Client: The target is a bacterial histidine kinase: MDPERKGGRYDRVAQQLRELFVSTRDPMARMATAAALLHAKMTGFFWTGWYLLNDGELTVGPYQGSLACLVLPAHQGVCWAGIDRGEAVIVPDVHVFPGHIACDSHSCSEIVVPLRDGSGAVVGVLDVDSERTAHFDEADREGLEAVAALIYS

The starting minibinder is: PQGLLSPEQNAERKKKAQKLLDAWVASGDPKGPIPDTLAVIAEQHPKDFPEAYKRYQEYLKANQ

Computed backbone of the complex, before any changes:
Amino acid sequence: MDPERKGGRYDRVAQQLRELFVSTRDPMARMATAAALLHAKMTGFFWTGWYLLNDGELTVGPYQGSLACLVLPAHQGVCWAGIDRGEAVIVPDVHVFPGHIACDSHSCSEIVVPLRDGSGAVVGVLDVDSERTAHFDEADREGLEAVAALIYS
Amino acid sequence: PQGLLSPEQNAERKKKAQKLLDAWVASGDPKGPIPDTLAVIAEQHPKDFPEAYKRYQEYLKANQ
Repeated sequence: MDPERKGGRYDRVAQQLRELFVSTRDPMARMATAAALLHAKMTGFFWTGWYLLNDGELTVGPYQGSLACLVLPAHQGVCWAGIDRGEAVIVPDVHVFPGHIACDSHSCSEIVVPLRDGSGAVVGVLDVDSERTAHFDEADREGLEAVAALIYS
Repeated sequence: PQGLLSPEQNAERKKKAQKLLDAWVASGDPKGPIPDTLAVIAEQHPKDFPEAYKRYQEYLKANQ
């Protein structure tokens, strides 16, 4: 999908989420809704979900797609990179990524963006996997960051 | 969960990572851009890729 059309789709998703989020500030409800809407509206989203940091452990939050790893080993993999760097991470090909975590054999590319709470602290990540290599670009980073910013707003 | 990589699968990924990291290290420009994938691999696996880790530390200093 070309970046301008992708950006427009993200804008519509974010606007719909803002309207829905008037009814609750509960971050669990917001995360579940955001994952479902992103997964339904964006092309090529094979797995869409959250990993949440609790007492130094990164565990799966709300998600859409095939069964995910429940706990991600500390400081390993793309999700922990998003936590530790405090920045979005775009991985064009997951198959060059070593480690003992293989949460999904169908995943070919991945993006994570940080989830920040009201204080600005990183408390998790939004994680999206695609069956297509090099699926994610800067339009996805911007769009997913905008969605993640709504959770604690 | 999907399951853990077999030792064979993990060894194959390490071989691919090593080739990409070697190419990046050989480029010679300590300030040159590094793809996110390679930066993360170098950070997370310093024992597996010690030269890439060292070059990544040099990159961070050069781009302060």

Consultant: All structures and outcomes here are computed predictions, with nothing measured in a lab.

Client: The first design changes binder Arg13 to His and Glu43 to Asp. Arg13, in helix 1, hydrogen-bonds to the backbone of target Val94 and Phe97; Glu43, in helix 2, forms a salt bridge with target Arg85.

Consultant: Predicted binding is greatly improved, making this the parent sequence. His13 keeps those bonds and adds the backbone of target His95, while Asp43 keeps the bridge. Shorter side chains may seat the binder better, though neither substitution earns separate credit.

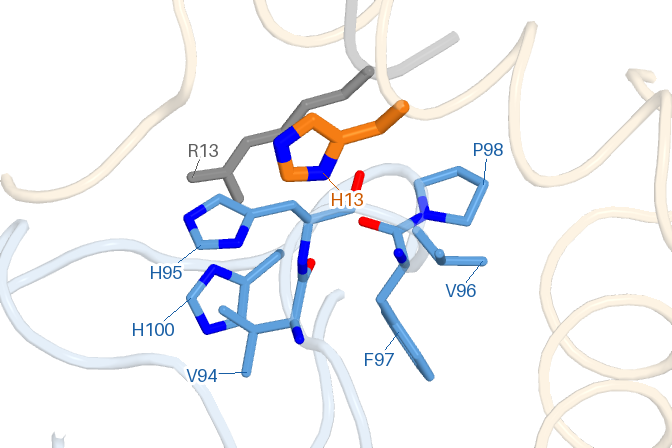
Arg13 (gray) to His (orange), with target Val94, His95 and Phe97 (blue). The close-ups each come from a single predicted structure, whose polar contacts are dashed; some don't hold up in repeat predictions, and the text doesn't count them.

Client: What about Lys16 to Arg with Asp36 to Glu? Lys16 touches target Val96; Asp36 has no stable partner.

Consultant: The pair ranks lower and is dropped. Arg16 adds target His95, but Glu36 approaches target Glu138, suggesting charge repulsion.

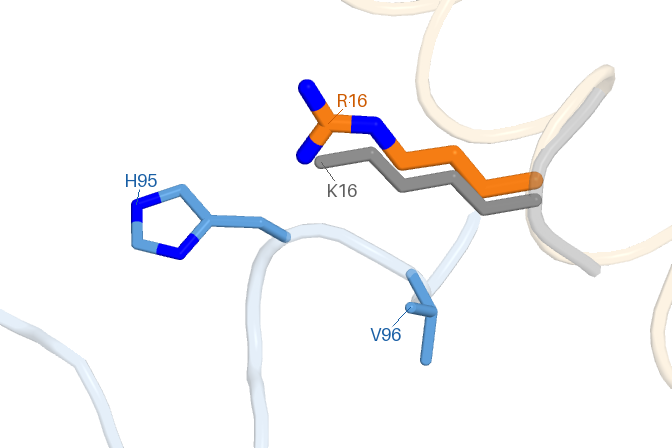
Lys16 to Arg, with target His95 and Val96.

Client: And Lys16 to Arg, beside target Val96, with Asp43 to Glu, at the bridge to target Arg85?

Consultant: That underperforms badly in silico. Arg16 again reaches target His95 and the bridge survives, but binder Thr37 and Val40 lose target Ile90 and Val89, respectively. The longer acid may displace helix 2.

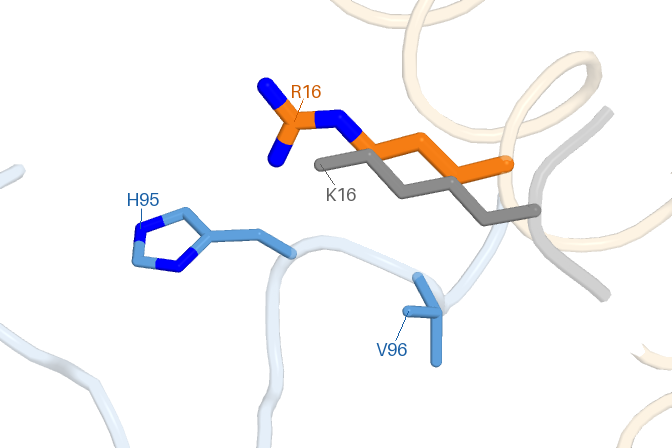
Lys16 to Arg, beside target His95 and Val96.

Client: What does Asp36 to Glu do alone, given that the aspartate lacks a steady partner?

Consultant: It is computed to be strongly unfavorable. Glu36 only grazes target Ala88, Val89 and Ile90, and binder Gln2 loses its hydrogen bond to target Leu70. The contacts hardly explain so large an effect.

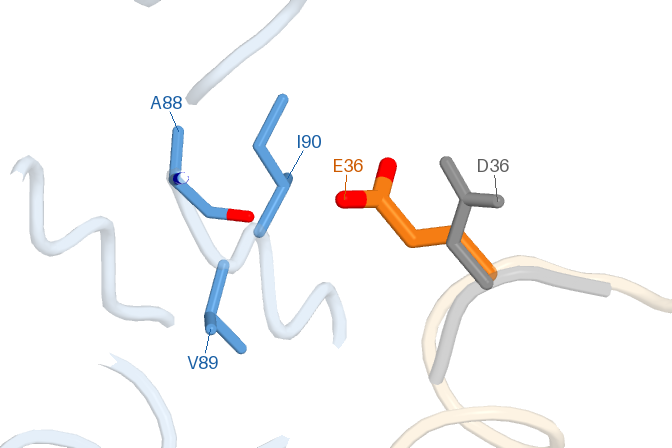
Asp36 to Glu, with target Ala88, Val89 and Ile90.

Client: How about His13 to Asn with Gln44 to Val? His13 bonds to the backbone of target Val94, His95 and Phe97. Gln44 bonds to that of target Gly77 and touches Gln76 and Phe97.

Consultant: Predicted binding is sharply reduced. No reliable placement emerges, so the new contacts are unknown. Valine's side chain cannot hydrogen-bond, but either substitution could be responsible.

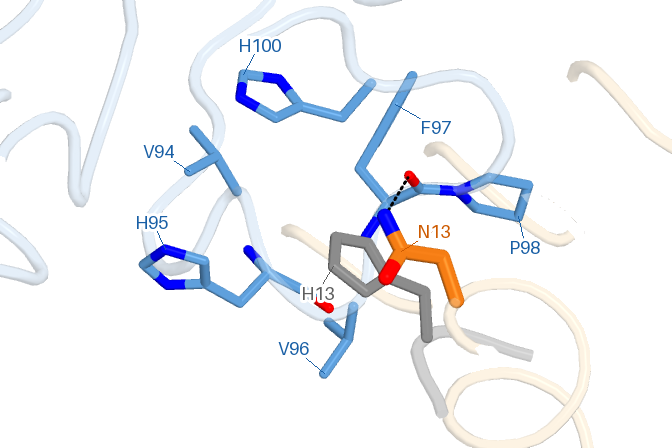
His13 to Asn, with target Val94, His95 and Phe97.

Client: And Thr37 to Leu? This helix 2 threonine bonds to the backbone of target Ile90 and touches Pro92.

Consultant: It outperforms the parent sequence in silico and replaces it. Leu37 rests against target Val91 and Phe97, so covering this hydrophobic patch seems worth more than the hydrogen bond.

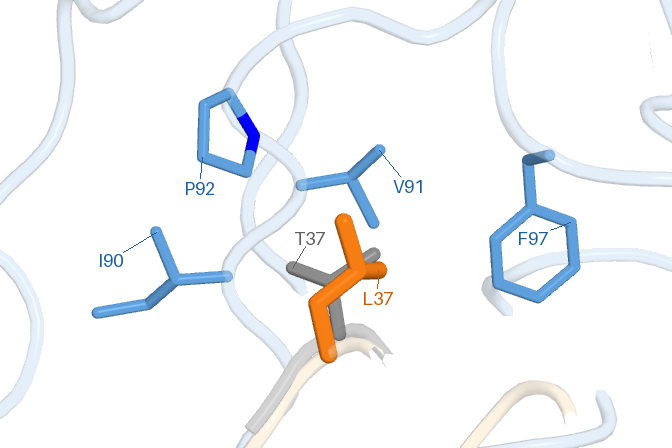
Thr37 to Leu, with target Ile90, Val91, Pro92 and Phe97.

Client: Asp36 still has no regular contact. How does Asp36 to Glu fare in this background?

Consultant: It ranks far lower. Glu36 sits near target Glu138, and binder Gln2 loses target Cys69 and Leu70. Repulsion may contribute, although that close approach does not appear in every Glu36 design.

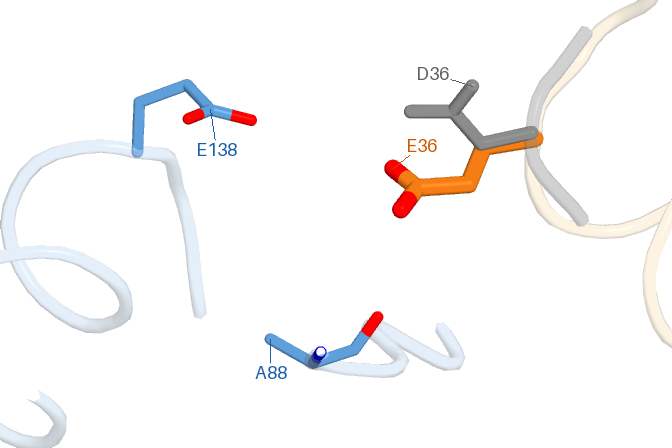
Asp36 to Glu, with target Ala88 and Glu138.

Client: With Leu37 present, what about Lys16 to Arg and Asp43 to Glu, where the old residues meet target Val96 and Arg85?

Consultant: The combination is predicted to be highly deleterious. Both contacts persist and Arg16 adds target His95, but binder His13 loses its bonds to target Val94 and His95. Preserving a salt bridge apparently does not guarantee the fit elsewhere.

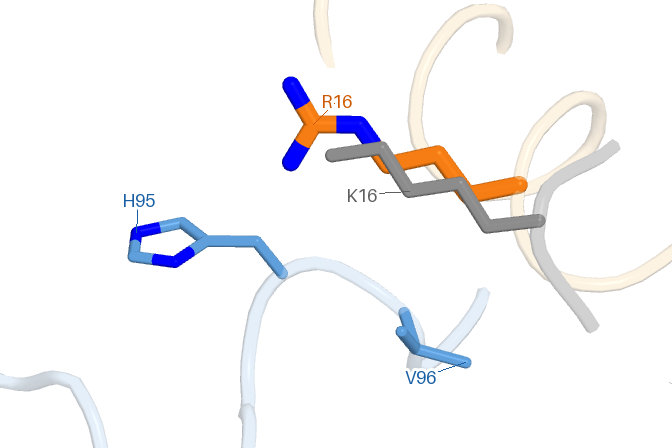
Lys16 to Arg, near target His95 and Val96.

Client: What of Gln2 to Val? In the binder's opening loop, Gln2 touches target Cys69 and bonds to the backbone of Leu70.

Consultant: Predicted binding is much reduced. Val2 merely brushes target Ala102 and Cys103, and binder Asp43 loses its bridge. Glutamine's reach and amide probably help tether this loop.

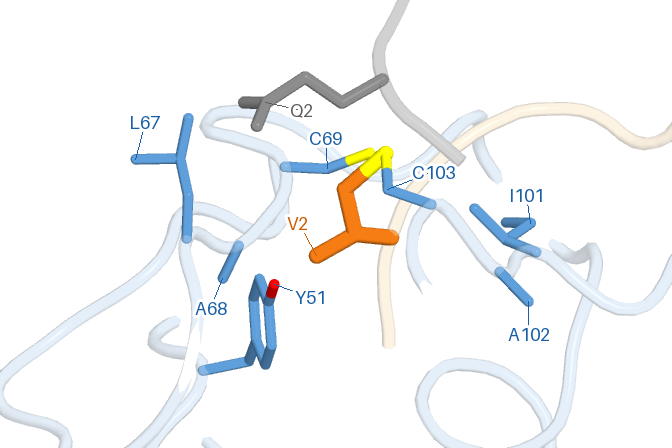
Gln2 to Val, with the old binder overlaid on the new pose and target Cys69, Ala102 and Cys103 drawn.

Client: In the same loop, Leu5 lies against target His100. What happens with Leu5 to Phe?

Consultant: This is computed to be very unfavorable. Phe5 meets target Ile101 instead, binder Gln2 loses its contacts, and binder Gly3 loses its backbone bond to target Ala102. The bulky ring likely pushes the loop out of position.

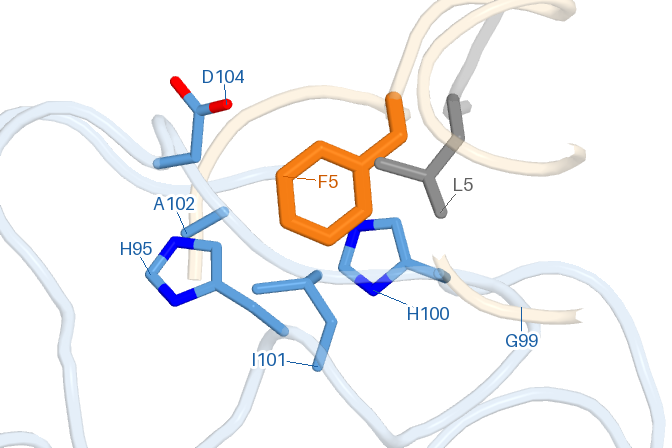
Leu5 to Phe, with target His100, Ile101 and Ala102.

Client: Consider His13 to Gly with Ala39 to Trp. His13 engages target Val94, His95 and Phe97, while Ala39 scarcely reaches target Arg85.

Consultant: The design ranks far lower, with no trustworthy pose. Removing histidine's bonds, loosening helix 1 with glycine or crowding the interface with tryptophan could each contribute.

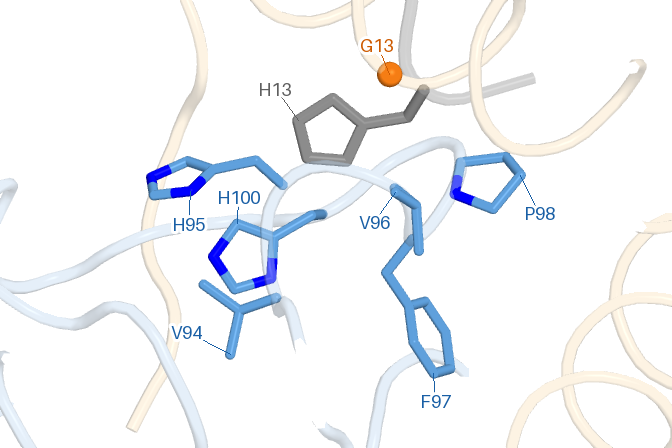
His13 to Gly, with target Val94, His95 and Phe97.

Client: And Lys16 to Arg with Ala42 to Leu? Lys16 contacts target Val96; Ala42 makes no lasting target contact.

Consultant: Predicted binding is improved, and both substitutions enter the parent sequence. Arg16 spans target His95 and Val96, binder Gln44 gains target His75, and Leu42 finds no partner. Arginine's broader contact may help, but it also appears in lower-ranking designs, and leucine could act indirectly.

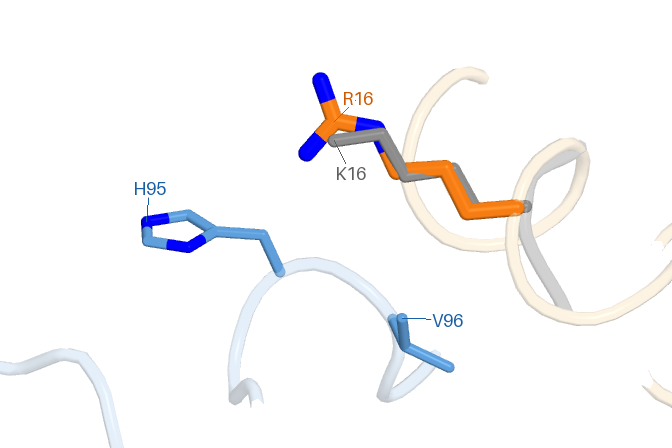
Lys16 to Arg, alongside target His95 and Val96.

Client: What about Gly3 to Ala with Gln44 to Asn? Gly3 pairs backbones with target Ala102; Gln44 meets target His75, Gln76, Gly77 and Phe97.

Consultant: Together they underperform severely in silico. Ala3 keeps the backbone bond, but Asn44 trades glutamine's contacts for target Ala81. The shorter amide is the likelier cause, though it is not isolated.

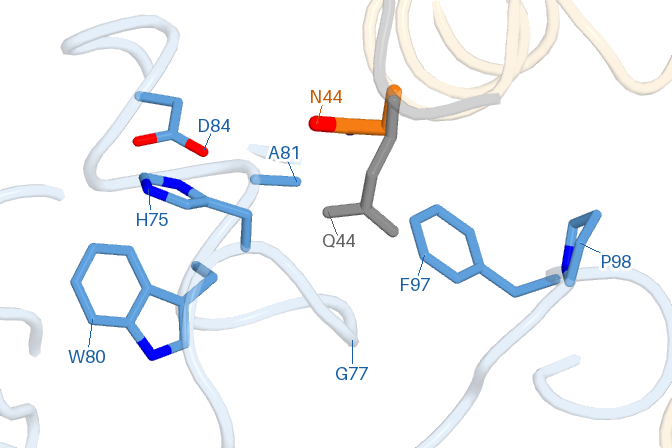
Gln44 to Asn, with target His75, Gly77, Ala81 and Phe97.

Client: Binder Leu4 only skims target Pro73 and Ile101. How does Leu4 to Lys fare?

Consultant: It is predicted to be strongly deleterious. Lys4 has no stable contact and binder Gln44 loses target His75, although binder Asp36 gains a bridge to target Arg85. These changes offer no clear explanation.

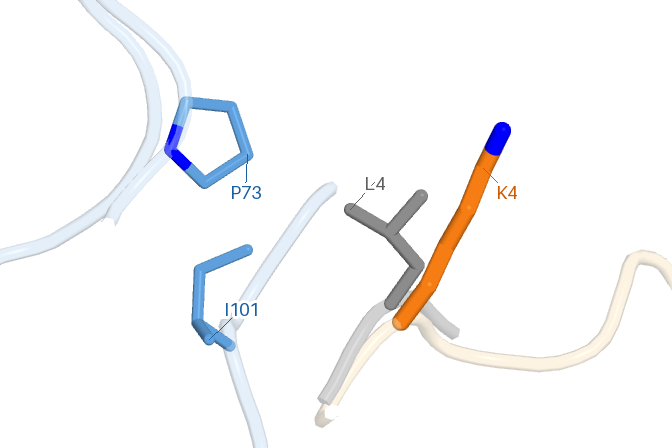
Leu4 to Lys, with target Pro73 and Ile101.

Client: And Leu37 to Ala with Asp43 to Leu? Leu37 covers target Val91 and Phe97; Asp43 pairs with target Arg85.

Consultant: Predicted binding is greatly reduced. Ala37 reaches only target Val91, and Leu43 cannot form the bridge. Lost hydrophobic coverage and lost charge pairing may both matter.

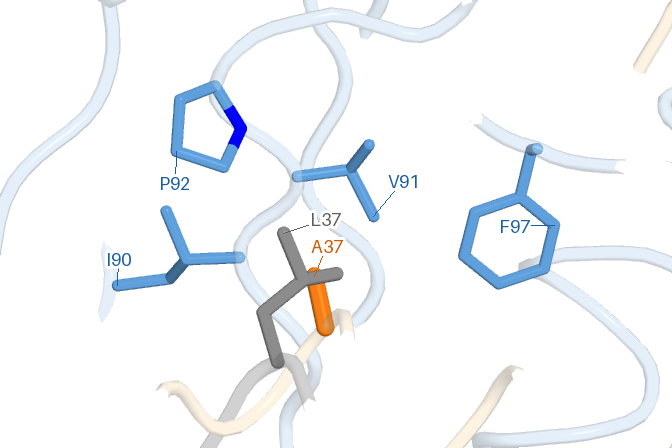
Leu37 to Ala, with target Val91 and Phe97.

Client: What follows from Asn10 to Thr? In helix 1, Asn10 bonds to the backbone of target Gly99.

Consultant: The design ranks much lower. Thr10 loses that bond and just grazes target Pro98, whose backbone bond with binder His45 also disappears. Threonine is probably too short to stand in for the amide.

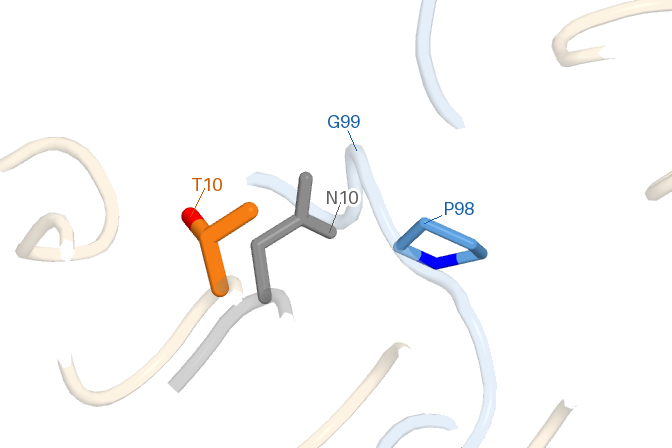
Asn10 to Thr, with target Pro98 and Gly99.

Client: How about Arg16 to Met with Asp43 to Glu? Arg16 lies along target His95 and Val96, and Asp43 bridges to target Arg85.

Consultant: The pair is computed to be highly unfavorable. Met16 retains only target Val96, while Glu43 keeps the bridge. Either the narrower contact or the longer acid could be at fault.

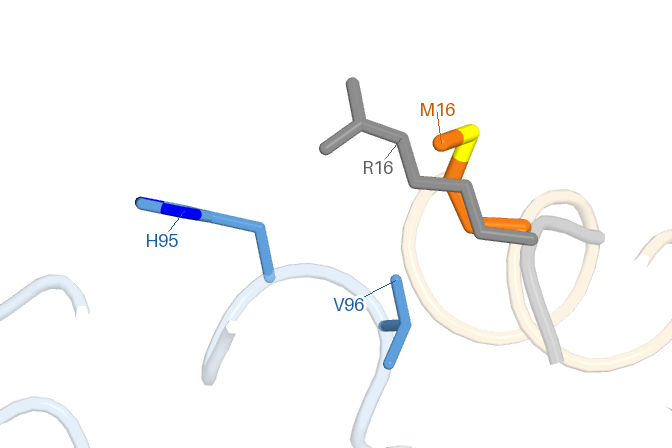
Arg16 to Met, with target His95 and Val96.

Client: Which design is best overall?

Consultant: The one combining Arg13 to His, Lys16 to Arg, Thr37 to Leu, Ala42 to Leu and Glu43 to Asp, which far outperforms the start in silico: PQGLLSPEQNAEHKKRAQKLLDAWVASGDPKGPIPDLLAVILDQHPKDFPEAYKRYQEYLKANQ

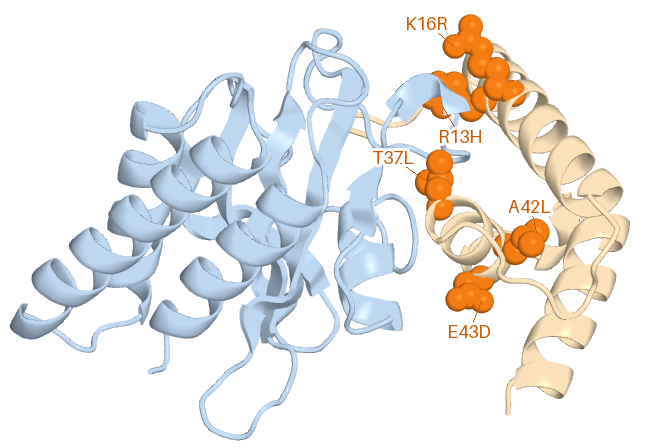
The final complex, with the target pale blue, the binder pale orange and substituted side chains as orange spheres.

Client: So what does this target want from a binder?

Consultant: The predictions favor hydrophobic coverage of target Val91, Val96, Phe97 and Pro98, supplied by binder Leu37 together with Ala17, Leu20, Val40, Ile41 and Phe49. Around that patch, they favor polar side chains that reach the target's backbone: binder Gln2, Asn10, His13 and Gln44. They also favor a short acid at binder position 43 facing target Arg85 and, alongside Leu42, arginine at 16, though both preferences rest on paired substitutions.

In the binder, they disfavor glutamate at 36 and probably 43, valine at 2, lysine at 4, phenylalanine at 5 and threonine at 10. Designs that shorten His13, Leu37 or Gln44 also rank far lower, each with another substitution present.